# Swaps in a minibinder against DNA polymerase III subunit delta

The target, from Paracoccaceae DNA polymerase III subunit delta (possibly a single domain): MRRPRLLIRAARFGLSDYSRKRDLKRVMRMSELPRPGAALRALMAEEMALDQARRAGEATYSVARHLELLIALLAEARLARKSMSASA

The starting minibinder, 94 residues long: QSPEETFKGYEEALKDALKAIKEAKFTSHDLQLIEAEVKGLAKKVGIFTPENAKNLIELIRQIRKELKPFLKSKAARELMKALEKAEKKLKKVA

Predicted structure:
């Protein structure tokens, strides 16, 4: 099932102002910055869980958190793809 | 992405927001997403030409006018604040 178009558009706009070094530890609630691309699976899992909460209408769902995760996920996915291309 | 492509993206986003608000077809989540886009716009005012800034100001003023009936909503009040801040910054460029 697809994410809302407005949510994805907002995430793409936010990507241009996203700094991995500045933002990823805060987004993932971690003390250490993971290696480039290494956060992808964790971000995907957390984003999937949050999208399920959105679909279920849970009162604790936060669109701001969902947006934050999507921005980080898009950025990390780019890094993971670069790593895969370089290895192949 | 060129400054002109960035301007066109924000212009389109503001036009879509204006239409949704005029038609009263939006959720509080939609307003929060529009707020995020407006805040991003406000951080980038320095890349716009004076003409582009004037176009964005006009769209923002129209959105603010159409948003007024919904200000009982916290999401609408937060969006209004972001719109006002963005308009002030754009006026310095225009």
């Amino acid at each position: 099932m697809r994410r809302p178009r407005l949510l994805i558009r907002a995430a793409r706009f936010g990507l241009s102002d996203y700094s991995r070094k500045r933002d990823l530890k805060r987004v993932m609630r971690m003390s250490e910055l993971p290696r480039p691309g290494a956060a992808l699976r964790a971000l995907m899992a957390e984003e999937m869980a949050l999208d399920q909460a959105r679909r279920a209408g849970e009162a604790t769902y936060s669109v701001a958190r969902h947006l934050e995760l999507l921005i980080a996920l898009l950025a990390e996915a780019r890094l993971a793809r670069k790593s895969m291309s370089a290895s192949a | 992405q060129s400054p002109e492509e960035t301007f066109k993206g924000y212009e389109e986003a503001l036009k879509d927001a204006l239409k949704a608000i005029k038609e009263a077809k939006f959720t509080s989540h939609d307003l929060q997403l529009i707020e995020a886009e407006v805040k991003g716009l406000a951080k980038k005012v320095g890349i716009f030409t004076p003409e582009n800034a004037k176009n964005l100001i006009e769209l923002i003023r129209q959105i603010r006018k159409e948003l007024k009936p919904f200000l009982k909503s916290k999401a609408a009040r937060e969006l209004m604040k972001a719109l006002e801040k963005a308009e002030k910054k754009l006026k310095k460029v225009a």

The site is mostly helical. The target offers nonpolar surface at L6, L7, A10, F13 and V63, alongside the positive R9, the polar S16 and a loop residue, Y61. The binder meets it with helices 1 and 2.

All structures and outcomes here are computed rather than measured, so they may be mistaken. Each candidate is made from, and compared with, the current lead, which at first is the starting design.

## H29E and N55A

Binder H29, in helix 2, rests against target Y61 and V63, while N55, in helix 3, has no lasting contact. How do H29E and N55A alter the interaction?

Prediction: It is greatly enhanced, and this candidate becomes the current lead. E29 touches target V63, and A55 stays off the interface. Location makes H29E the likelier cause, but the swaps come together and the contacts do not explain the gain.

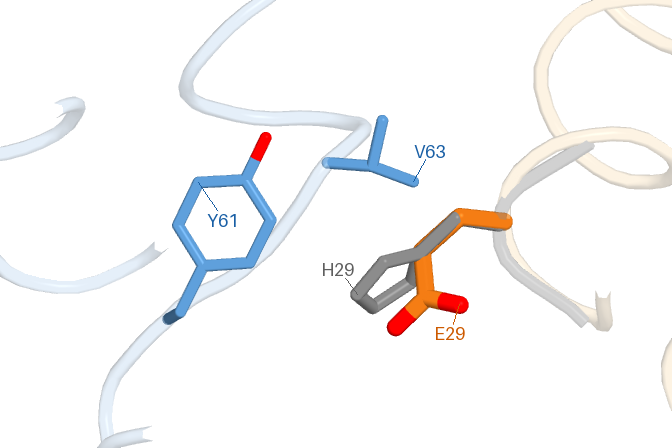
H29E beside target Y61 and V63, with the old side chain gray, the new one orange and target residues blue. These views use one predicted model apiece and draw its polar contacts as dashes; a bond that most other predictions lack is treated as absent in the text.

## D30V

Binder D30, in helix 2, lies against target L6. What is the binding verdict on D30V?

Prediction: Unfavorable, with much weaker binding. The binder has no reliable placement on the target. Valine might seem a natural partner for leucine, but it removes a charge and its branched shape suits helices poorly, either of which could matter.

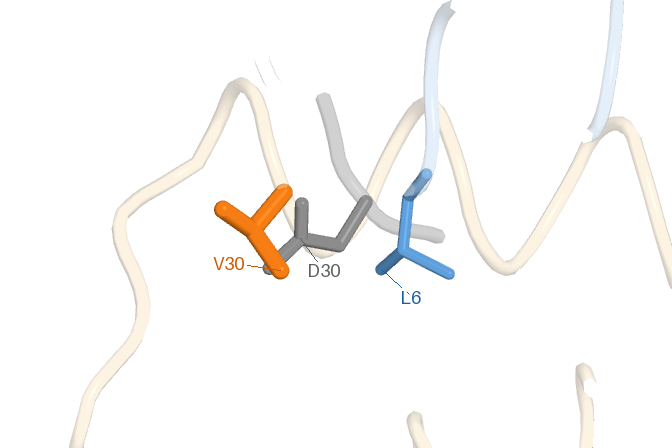
D30V next to target L6.

## Y10F and K44R

Binder Y10, in helix 1, touches target F13. K44, in helix 2, forms a hydrogen bond with target S16 and a salt bridge with D17. What is the net effect of Y10F with K44R?

Prediction: A large net loss in binding. No dependable pose emerges. Both swaps look conservative, yet one removes a hydroxyl and the other enlarges a charged tip, and this candidate cannot separate their effects.

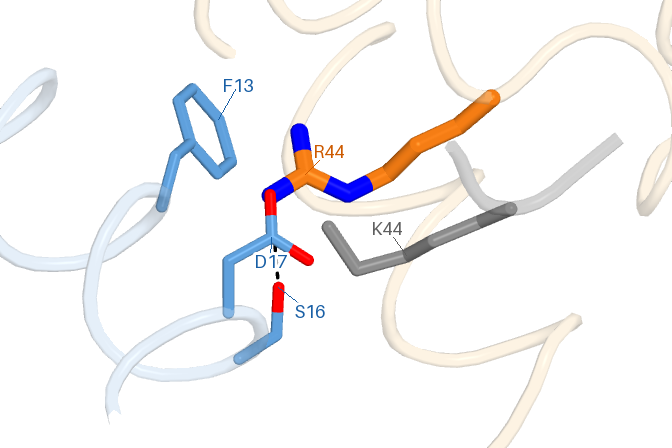
K44R with target F13, S16 and D17.

## Y10M and D16Y

In helix 1, binder Y10 meets target F13, and binder D16 forms a salt bridge with target R9. What do Y10M and D16Y do to the interaction?

Prediction: It is sharply diminished, and the bound arrangement is uncertain. Losing the aromatic ring at position 10, the charge pair at position 16, or both could be responsible.

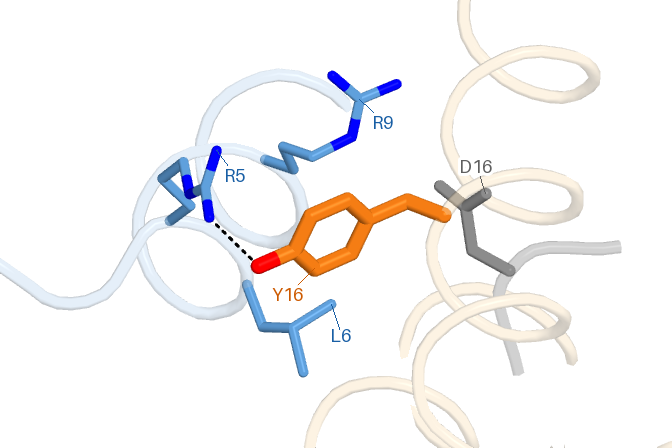
D16Y near target R5, L6 and R9.

## A13L

Binder A13, in helix 1, sits against target F13. What is the verdict on A13L?

Prediction: Strongly unfavorable for binding, with no convincing pose. Alanine probably fits a tight space where the larger leucine is hard to accommodate.

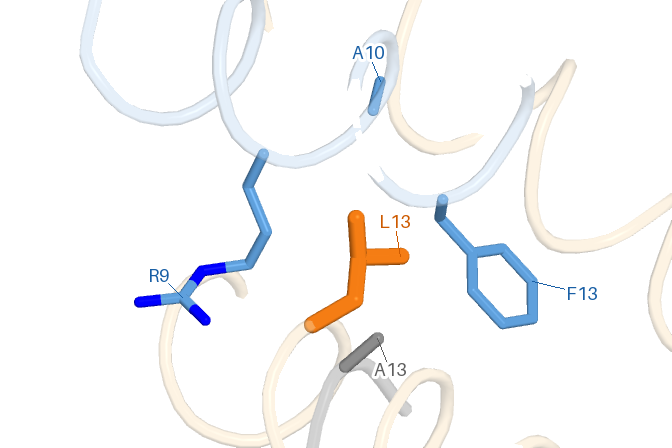
A13L among target R9, A10 and F13.

## G9A

Binder G9, in helix 1, only grazes target F13. What is the net effect of G9A?

Prediction: A net gain in binding, and the swap joins the current lead. A9 now packs against target F13, and binder K43 gains a salt bridge with target D17. The added methyl group plausibly fills a small gap, and alanine also favors a helix more than glycine does.

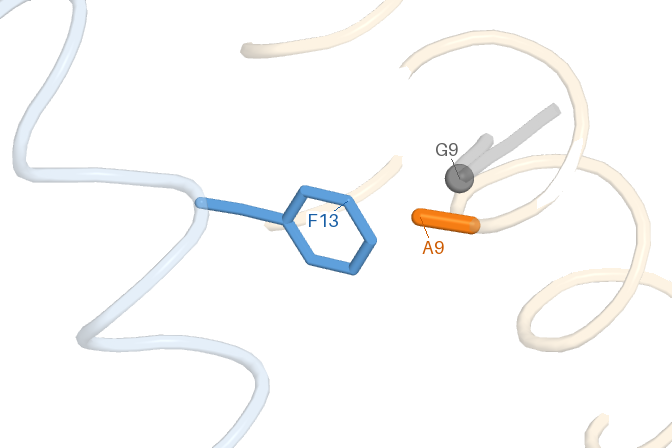
G9A beside target F13.

## R64K

Binder R64, in helix 3, makes no regular contact with the target. How does R64K alter the interaction?

Prediction: It is essentially unaltered, so the current lead keeps R64. K64 also stays clear of the target, although binder I34 picks up target L6. Exchanging positive residues away from the interface probably changes little.

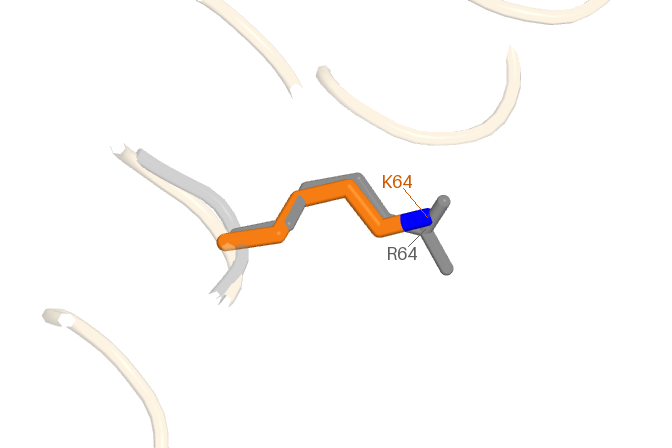
R64K, with no target residue near enough to draw.

## G40F

Binder G40, in helix 2, has no consistent partner on the target. What is the binding verdict on G40F?

Prediction: Favorable, with stronger binding, and the swap is carried forward. F40 reaches target F13, G14 and I71, while binder L33 loses touch with target A10. The ring likely covers nonpolar surface that glycine leaves open, helped by the absence of a side chain on target G14.

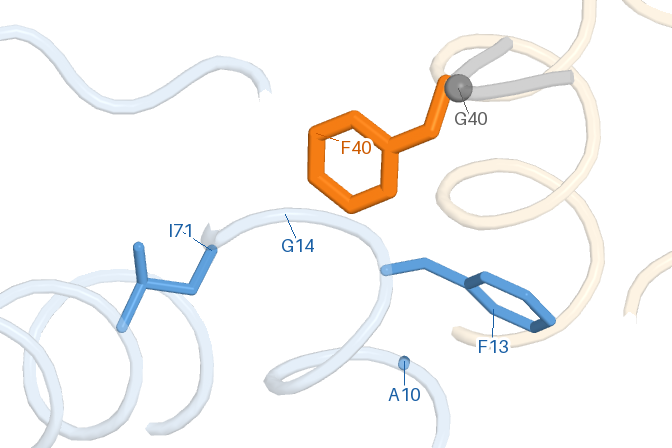
G40F with target A10, F13, G14 and I71.

## A9V and A13E

Binder A9 touches target F13, and binder A13 touches target R9 and F13. What is the net result of A9V with A13E?

Prediction: A heavy loss in binding, leaving no trustworthy pose. Both swaps add bulk beside the same target ring, so crowding is plausible, though neither can be blamed individually.

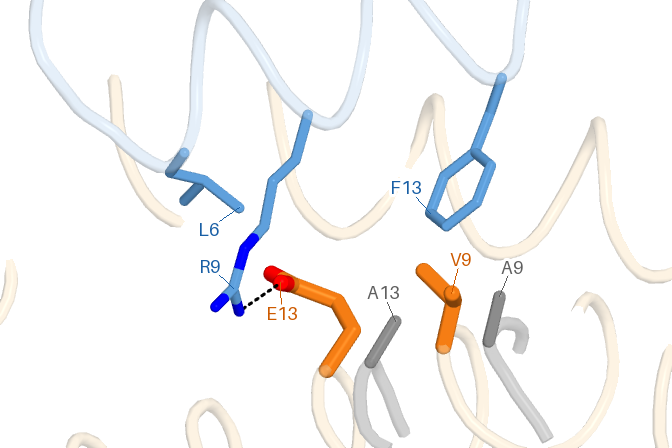
A9V and A13E near target L6, R9 and F13.

## E37S

Binder E37, in helix 2, forms a salt bridge with target R9 and lies against A10 and F13. How does E37S affect the interaction?

Prediction: It stays about the same, and E37 is retained. S37 touches only target F13, while binder I34 gains target L6. The salt bridge seems dispensable, perhaps because binder D16 also pairs with target R9.

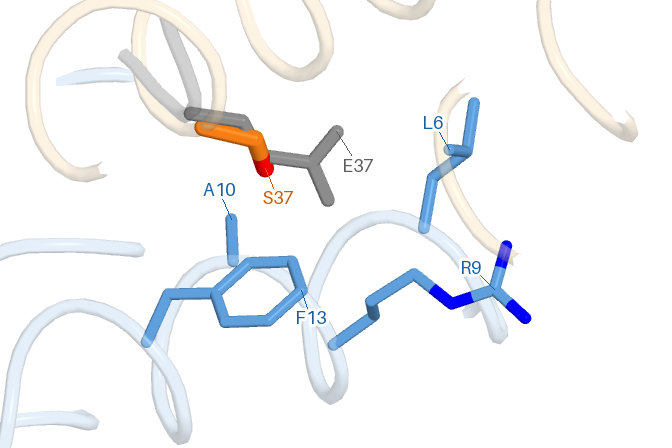
E37S with target L6, R9, A10 and F13.

## A9D and A13L

Binder A9 and A13 both meet target F13, and A13 also meets target R9. What is the verdict on A9D with A13L?

Prediction: Unfavorable, with weaker binding. Both new residues touch target F13, but position 13 loses target R9 and binder F40 loses target I71. Binder E37 gains a hydrogen bond to the backbone of target A10. Extra bulk or charge may shift how the helices sit.

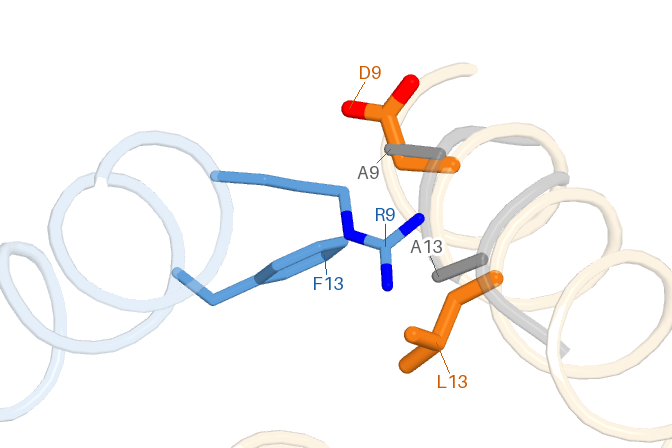
A9D and A13L beside target R9 and F13.

## Y10F

Binder Y10 leans on target F13. What is the net effect of Y10F alone?

Prediction: No net effect on binding, so Y10 stays. F10 keeps the contact, suggesting that the hydroxyl adds little. This casts suspicion on K44R in the earlier pairing, though the current lead has changed since then.

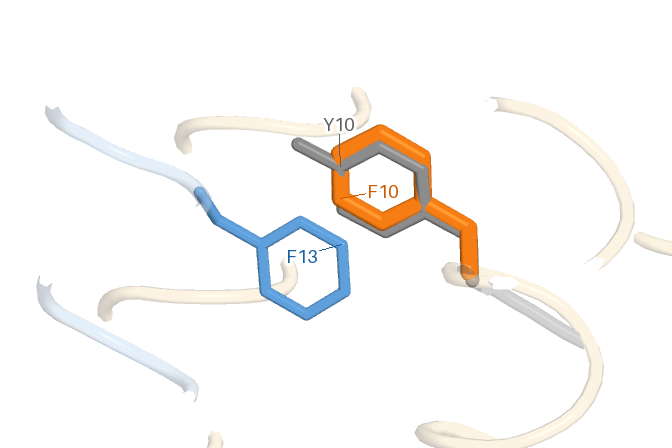
Y10F next to target F13.

## A9F

The methyl group of binder A9 rests on target F13. How does A9F alter the interaction?

Prediction: It is diminished. F9 still touches target F13, so the contacts alone offer no explanation. The space may suit a methyl group better than a whole ring.

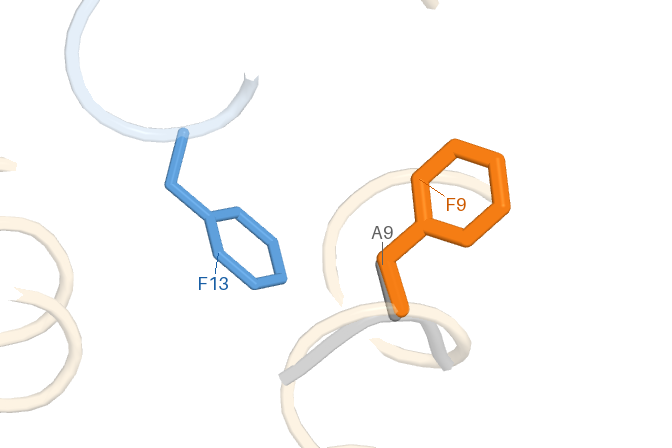
A9F beside target F13.

## A55N and E58K

Binder A55 and E58, both in helix 3, have no stable target contacts. What is the binding verdict on A55N with E58K?

Prediction: Indifferent, with no real change, and neither swap is kept. Neither new residue engages the target. Restoring N55 at no apparent cost points toward H29E as the source of the first gain, although E58K clouds the comparison.

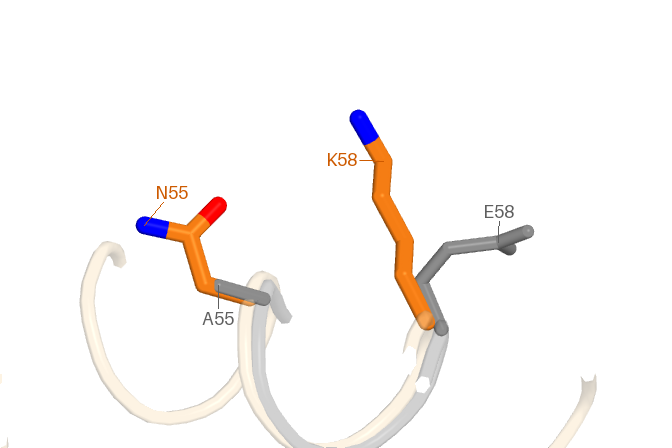
A55N and E58K, with no target residue close enough to show.

## A36V

Binder A36, in helix 2, just brushes target L67. What is the net effect of A36V?

Prediction: A large net loss in binding. V36 packs against target L67, and binder D16 gains a salt bridge with target R5. However, binder E29, Q32 and F40 lose target Y61, V63 and I71, respectively. The larger side chain may wedge helix 2 away from that surface.

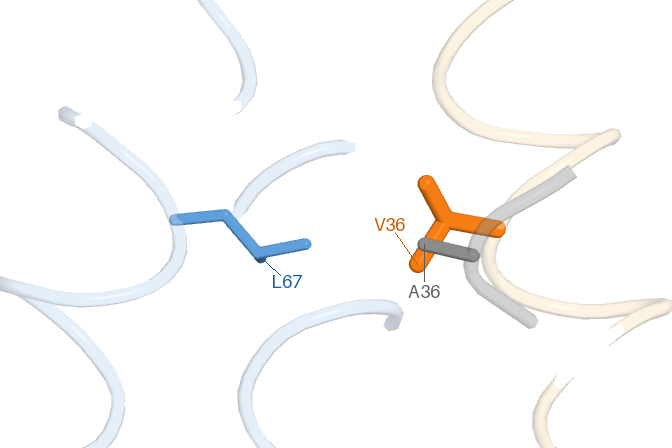
A36V next to target L67.

## L33A and A36L

In helix 2, binder L33 nestles among target L6, L7, V63 and L67, while A36 skims L67. How do L33A and A36L change the interaction?

Prediction: It is diminished. A33 keeps only target L6, and L36 reaches target A64 and L67. Binder D16, E29 and I34 gain target R5, R54 and L6, respectively, but F40 and K43 stop packing against target I71 and D17. Bulk at position 36 apparently cannot replace the central leucine, and may itself disturb the fit.

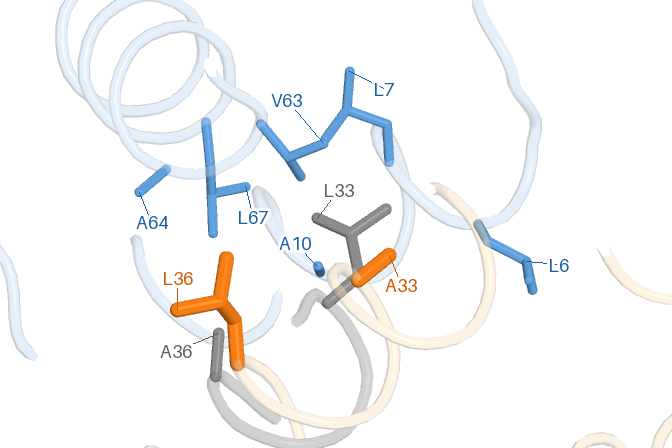
L33A and A36L among target L6, L7, A10, V63, A64 and L67.

## A13E

Binder A13 contacts target R9 and F13. What is the verdict on A13E alone?

Prediction: Unfavorable, with weaker binding. E13 keeps both contacts and forms a salt bridge with target R9, while binder E37 loses its own bridge and gains a hydrogen bond to the backbone of target A10. Binder L33 and F40 lose target L67 and I71, respectively. The new charge pair seems merely to replace an old one, at a cost in packing.

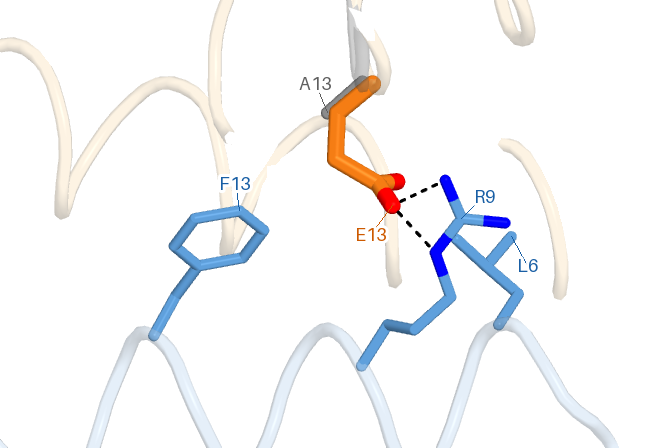
A13E with target L6, R9 and F13.

## L33Q and E37D

Binder L33 touches target L6, L7, V63 and L67, and binder E37 pairs with target R9 while touching A10 and F13. What is the net effect of L33Q with E37D?

Prediction: A large loss in binding, with no well-defined pose. Since position 37 tolerates serine, placing polar glutamine in a nonpolar patch is the likelier cause, though the shorter aspartate may contribute.

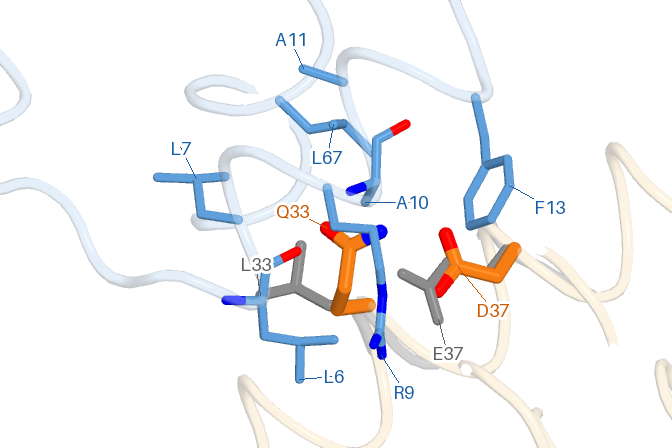
L33Q and E37D laid onto the earlier design's pose, with target L6, L7, R9, A10, A11, F13 and L67.

## The design with G9A, H29E, G40F and N55A

The best design overall, predicted to bind far better than the start: QSPEETFKAYEEALKDALKAIKEAKFTSEDLQLIEAEVKFLAKKVGIFTPENAKALIELIRQIRKELKPFLKSKAARELMKALEKAEKKLKKVA

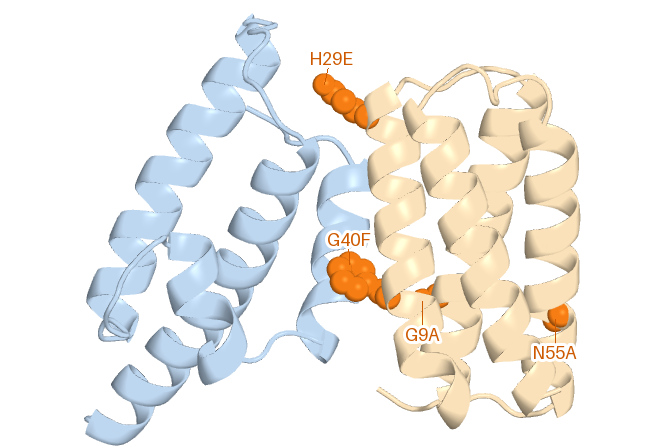
The whole final complex, with the target pale blue, the binder pale orange and side chains that differ from the start as orange spheres.

## What does this target want from a binder?

The predictions favor close nonpolar packing around target F13, supplied by alanines at binder positions 9 and 13, tyrosine or phenylalanine at 10, and a phenylalanine at 40 that also reaches target G14 and I71. They also favor keeping binder L33 against target L6, L7, V63 and L67.

Around this core, the favored design sets binder E29 against target Y61 and V63, and D30 against target L6. Binder D16 and E37 pair with target R9, and K43 with target D17, although serine serves about as well at 37. The helix 3 swaps appear to matter little.

The predictions argue against side chains larger than alanine at binder positions 9, 13 and 36, against valine at 30, and probably against a small or polar residue at 33. Added bulk is favored where there seems to be room, as at 40, while a new contact in a tight spot can cost better ones elsewhere.